Interviewer: The starting design is a 70-residue minibinder with this sequence: SELEENIEMFTSLIAFIIDNFEDIEETLKRGDSEENRAEVLENLKDIADLMETVVDVYEVIVELYEKELQ

Its target is large ribosomal subunit protein uL22 from Planctomycetota: MAKVRASHRFARISPTKVREFTKLVKGMTASDGLDQLRFMHNRGAKMLEKVLKSAVANAEDRGARNTGSLVIEEAFVDMGPKFKRVRPRGRGRADMIEKKFSHIHVALDAPEIS

Modelled complex:
């Protein structure tokens, strides 16, 4: 059973903001998933769309045809590093800066390739 | 290592910034419209956040490297 994968490591977004979209597109065809994500004005959807496009391109590179009909078998997000930094504000105070990263993964089910 | 992870993080941020500029170039090729202008502005806002984060990660990389030199 052939799976074609793509991922975006160290995406600058929190995992919870992407998980909604991974749940949405799992089980869709690549074409349907891309259509859904394209019309959303949301960073999480945009990032997932790029990963899905990469998976489709990878499938095409391996000889898959009619790649829009391939099923999104896996779509998930791993927690990446949580970046923390203290920023001085003056008057003896400091701000805590926290930025979350994610690893976004997609797999297409491509039974027609080896 | 913590240093190697932050360098990988930095590299990923740079690649995504470039990717967003390529999206802007593609959008501009489609012509001038309110929809295309809004899309470009949205990409520019994303790039601004990515650039801020690049600076933050760069500073940590420098701090980690200085610590290793001790």
């Amino acid at each position: 059973m052939a799976k074609v994968r793509a991922s975006h490591r160290f995406a600058r977004i929190s995992p919870t903001k992407v998980r909604e979209f991974t749940k949405l597109v799992k089980g869709m065809t690549a074409s349907d998933g891309l259509d859904q994500l394209r019309f959303m004005h949301n960073r999480g959807a945009k990032m997932l769309e790029k990963v899905l496009k990469s998976a489709v391109a990878n499938a095409e590179d391996r000889g898959a045809r009619n790649t829009g009909s391939l099923v999104i078998e896996e779509a998930f997000v791993d927690m990446g590093p949580k970046f923390k930094r203290v920023r001085p504000r003056g008057r003896g105070r400091a701000d805590m800066i926290e930025k979350k990263f994610s690893h976004i993964h997609v797999a297409l089910d491509a039974p027609e390739i080896s | 290592s913590e240093l190697e992870e932050n360098i990988e993080m930095f590299t990923s941020l740079i690649a995504f910034i470039i990717d967003n500029f390529e999206d802007i170039e593609e959008t501009l090729k489609r012509g001038d419209s309110e929809e295309n202008r809004a899309e470009v502005l949205e990409n520019l806002k994303d790039i601004a956040d990515l650039m801020e984060t690049v600076v933050d990660v760069y500073e940590v990389i420098v701090e980690l490297y200085e610590k290793e030199l001790q």

How does the binder sit?

Designer: Every structure and binding change here is computed from a prediction of each variant's interface, not measured. Two binder helices lie against a positively charged surface with exposed aromatic rings. On helix 1, M9 and L13 cover target F101, while S12 hydrogen-bonds to the backbone of target R9 and F10. On helix 2, V57 and V60 meet target F83, and acidic side chains pair with the target's arginines and lysines.

Interviewer: With that as the parent sequence, is D23I with D49L expected to increase affinity?

Designer: No, a decrease is expected. D23 on helix 1 forms a salt bridge with target K50, and D49 on helix 2 with target R12 and R43. The mutant has no reliable pose, perhaps because hydrocarbon side chains cannot pair with those charges.

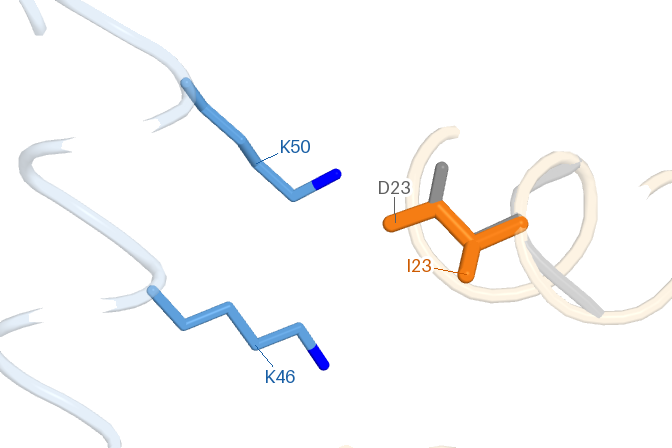
D23I near target K46 and K50, overlaid on the parent's pose, with the old side chain gray, the new one orange and target residues blue. Here and below, any dashes link polar atoms that lie close in one sampled model; the description keeps to bonds found in a majority of the models.

Interviewer: How do E8I and T53E alter recognition of the target?

Designer: Predicted recognition worsens greatly. In the parent, E8 pairs with target R9, while T53 lies against target R12 and hydrogen-bonds to K99. The mutant's placement is uncertain, so I can only infer that losing the bridge or crowding position 53 outweighs the new glutamate's attraction.

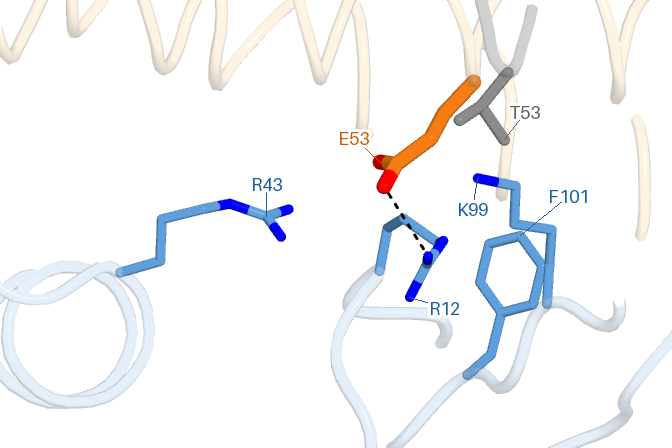
T53E among target R12, R43, K99 and F101.

Interviewer: Do S12V and V60I strengthen binding?

Designer: No, modelled binding stays about the same, and the parent sequence stays. V12 still touches target F10 but lacks the hydroxyl for serine's hydrogen bonds. I60 meets target F83 as valine does. Some other contacts go, including binder N20's bond to target K46, and the contacts don't explain why this costs so little.

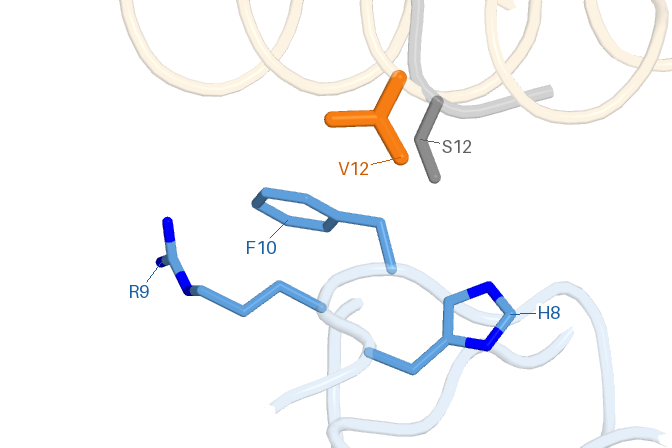
S12V beside target H8, R9 and F10.

Interviewer: Tell me whether M9W with S12G binds better or worse than the parent sequence.

Designer: Far worse, by prediction, with no dependable pose. Flexible M9 fits among target F10, P81 and F101. Tryptophan may be too bulky there, while glycine removes S12's hydroxyl and may loosen helix 1.

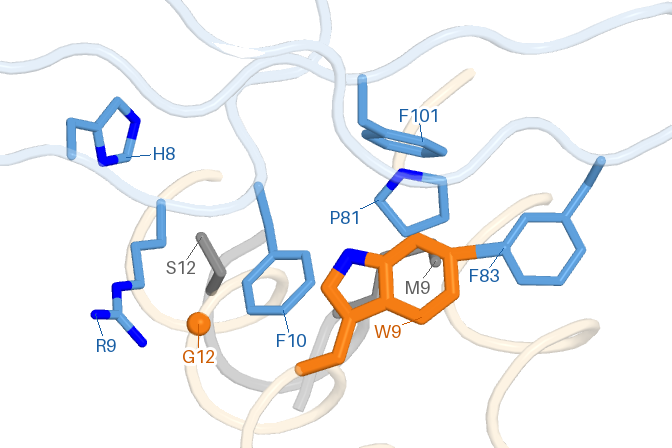
M9W and S12G with target H8, R9, F10, P81, F83 and F101.

Interviewer: Is E5L with E59K expected to raise affinity?

Designer: No, it is expected to fall. E5, early in helix 1, rests on target F10 and P81, and E59 on helix 2 pairs with target R85. Lysine could repel that arginine, though the mutant cannot be placed well enough to tell.

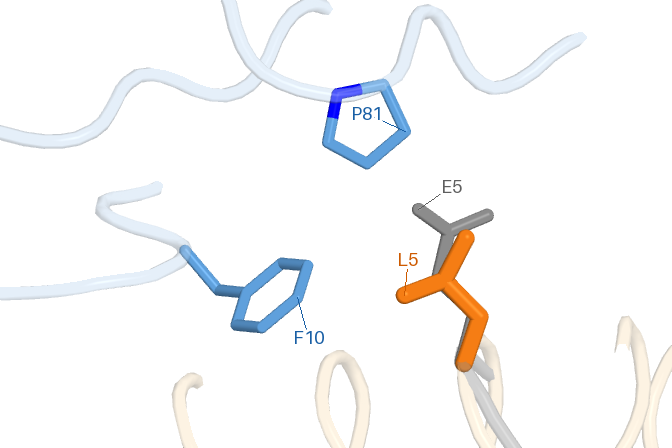
E5L near target F10 and P81, overlaid on the parent's pose.

Interviewer: What do D19E and T53W do to recognition?

Designer: It deteriorates sharply in the prediction, leaving the pose unresolved. D19 only grazes target K50, whereas T53 sits against target R12 and K99. A large indole may not fit there, though the two substitutions aren't separated.

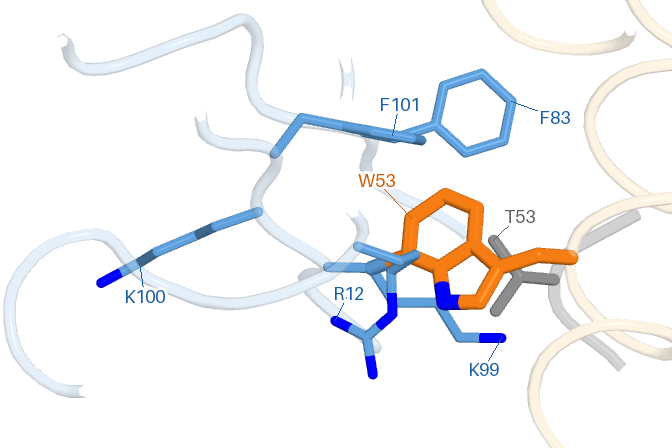
T53W with target R12, F83, K99, K100 and F101.

Interviewer: Does F16E with N20A strengthen binding?

Designer: Yes, predicted binding is far stronger, and this mutant becomes the parent sequence. F16, on helix 1, lies against target H8, M47 and K50. E16 keeps touching H8 and M47, hydrogen-bonds to target H8 and the R12 backbone, and forms a salt bridge with target R43. A20 gives up asparagine's bond to target K46. A carboxylate plausibly satisfies polar groups that a phenyl ring cannot, but the gain belongs to the pair.

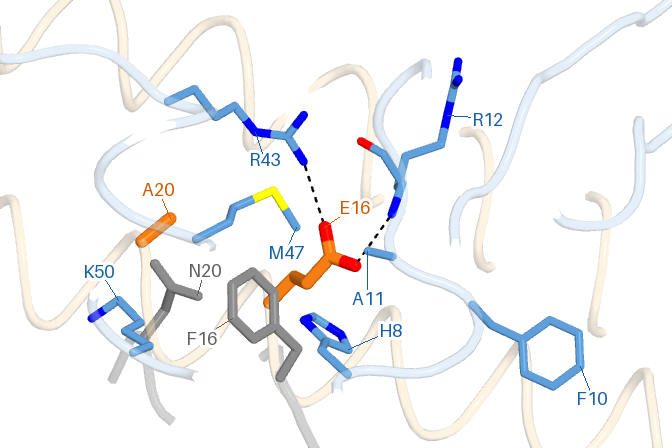
F16E and N20A with target H8, F10, A11, R12, R43, M47 and K50.

Interviewer: Is M9F with T53S better or worse than this new parent?

Designer: Binding is predicted to be much worse, and no clear pose emerges. M9 now nestles among target F10, F83 and F101, and T53 holds target K99. A rigid ring may fit poorly, while serine keeps the hydroxyl but loses a methyl that could help packing.

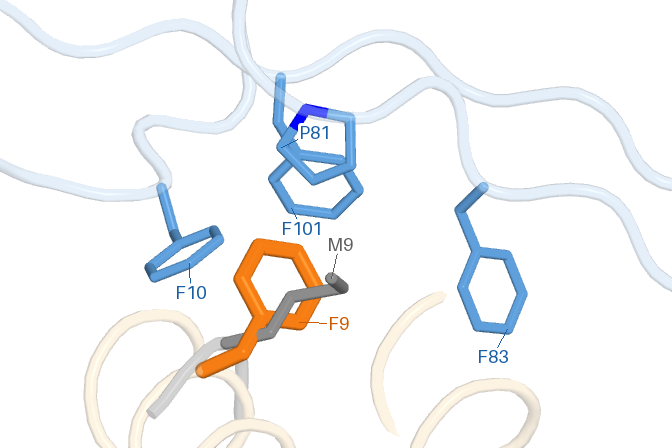
M9F among target F10, P81, F83 and F101, overlaid on the parent's pose.

Interviewer: Should S12G with E16D increase affinity?

Designer: No, a large decrease is expected. G12 loses serine's hydrogen bonds to target H8 and the R9 and F10 backbone. D16 keeps only the bond to target H8. Being one carbon shorter, aspartate probably cannot reach target R43 and the R12 backbone as well.

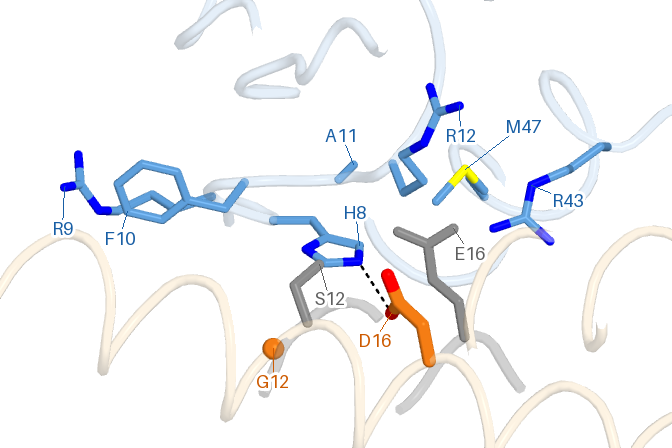
E16D and S12G with target H8, R9, F10, A11, R12, R43 and M47.

Interviewer: How does E16F with V40I change recognition?

Designer: Modelled recognition becomes far worse. F16 touches target H8, A11 and M47 but makes none of glutamate's polar bonds. Binder position 40, on helix 2, has no lasting target contact either way, which points toward E16F as the cause.

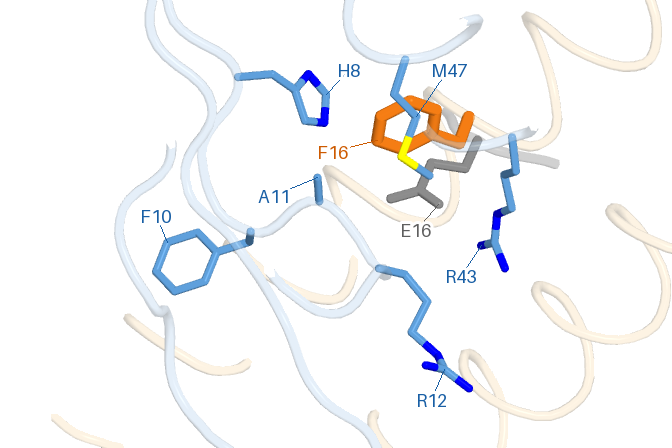
E16F with target H8, F10, A11, R12, R43 and M47.

Interviewer: Do S12L and L50Y make binding stronger?

Designer: No, computed binding gets much weaker. L50, on helix 2, touches target R12, and tyrosine adds a hydrogen bond to target R43. But L12 loses serine's hydrogen bonds, and binder E16 loses its hold on the target R12 backbone. Since valine at binder position 12 is tolerated in the starting design, leucine's bulk may be the trouble, or tyrosine may disturb E16.

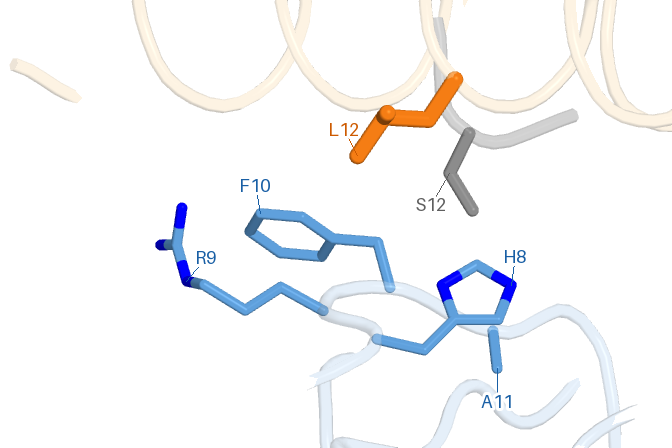
S12L beside target H8, R9, F10 and A11.

Interviewer: Tell me whether L13K with E52L leaves binding better or worse.

Designer: Far worse, the prediction says, without a trustworthy pose. L13 lies against target R12 and F101, and E52 pairs with target R87 and K99. Putting a positive charge beside an arginine while removing an acid probably suits this basic surface poorly.

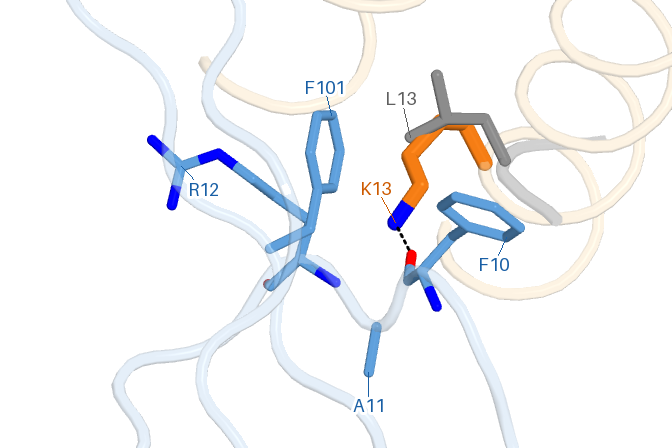
L13K near target F10, A11, R12 and F101.

Interviewer: Is higher affinity expected from E16F with D23Q?

Designer: No, much lower affinity is expected. F16 again offers only packing, and Q23 trades the salt bridge with target K50 for a glancing contact with K46. Both mutants that restore phenylalanine fall sharply, supporting the inference that E16's polar bonds matter.

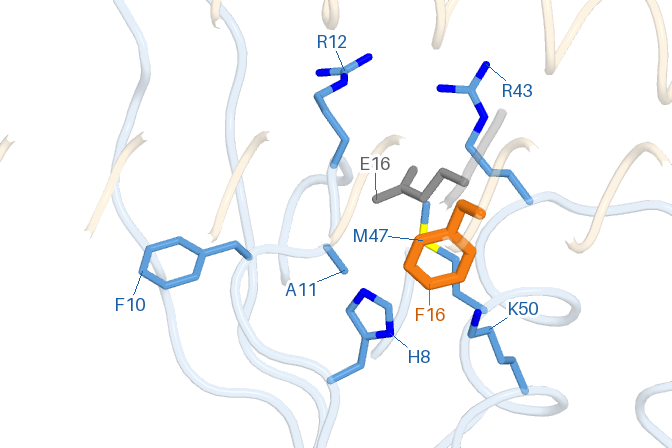
E16F with target H8, F10, A11, R12, R43, M47 and K50.

Interviewer: How do E16D and K29E affect recognition?

Designer: It is predicted to worsen. Binder position 29 makes no consistent target contact with either charge. D16 again bonds only to target H8, and binder S12 loses its own bond to that histidine. Reach seems to matter as well as charge.

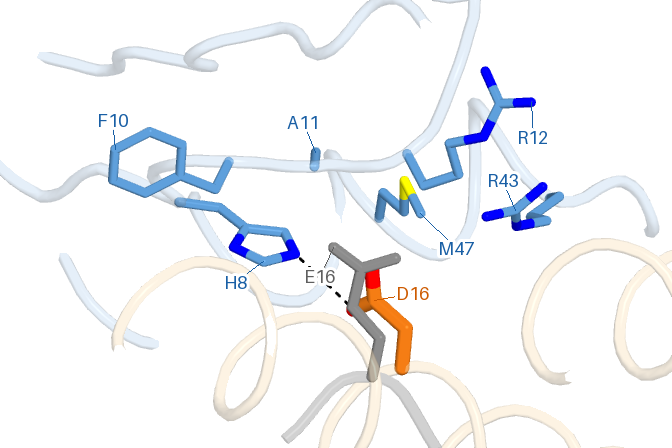
E16D with target H8, F10, A11, R12, R43 and M47.

Interviewer: Does E8D with L50F strengthen binding?

Designer: Yes, predicted binding strengthens, and both substitutions enter the parent sequence. Where leucine touches only target R12, F50 also reaches target R43 and M47, and an aromatic face can suit both arginine and methionine. D8 stays on target F10 but loses the bridge to R9, and binder E16 loses its bridge to target R43. Broader packing may outweigh those losses, though neither substitution appears alone.

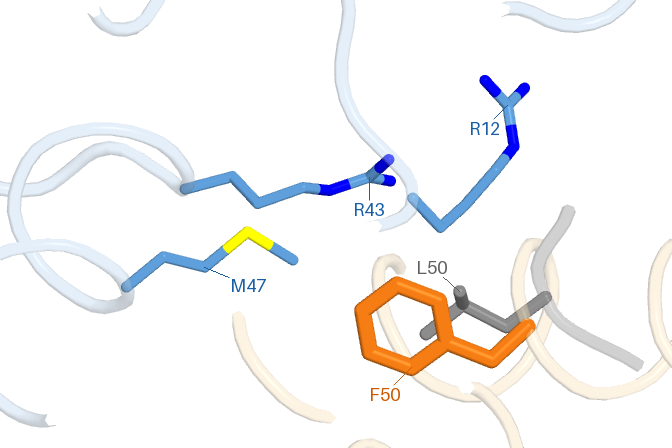
L50F with target R12, R43 and M47.

Interviewer: Does D46S with D56F bind better or worse than that parent?

Designer: Far worse, as modelled. On helix 2, D46 pairs with target R43, and D56 with target R87 and K99. The mutant adopts a different pose, with S46 bonding to the backbone of target K84 and F56 against target F10. The acids may help set the helix's position.

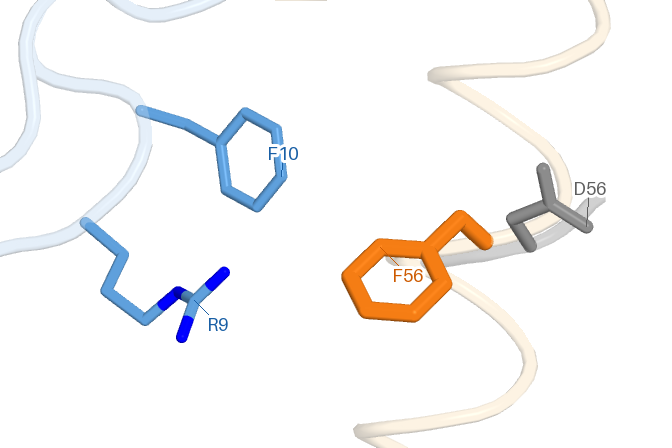
D56F near target R9 and F10, with the parent binder overlaid on the new pose.

Interviewer: Which design is best overall?

Designer: The one carrying E8D, F16E, N20A and L50F. Its interface is confidently predicted, and its computed binding is far better than the starting design's. Its sequence is: SELEENIDMFTSLIAEIIDAFEDIEETLKRGDSEENRAEVLENLKDIADFMETVVDVYEVIVELYEKELQ

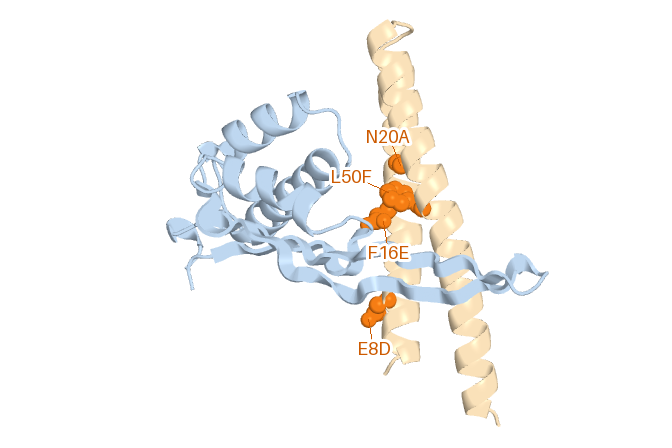
The whole final complex, with the target pale blue, the binder pale orange and side chains that differ from the start as orange spheres.

Interviewer: What does this target want from a binder?

Designer: On helix 1, the predictions favor glutamate at 16, long enough to bond to both target H8 and the R12 backbone. They favor a small residue at 12, serine in the best design, and keeping hydrophobic M9 and L13 against the target's aromatic rings. On helix 2, they favor phenylalanine at 50 against target R12, R43 and M47, threonine at 53 beside target K99, and aliphatic side chains at 57 and 60 on target F83. Acids at binder positions 23, 46, 49, 52, 56 and 59 meet the surrounding positive charges.

Because the substitutions come in pairs, single-position lessons remain inferences. With that caution, the predictions argue against stripping those acids, adding lysine beside target arginines, shortening E16 or making it aromatic, putting glycine or leucine at binder position 12, and placing large rings at 9 or 53.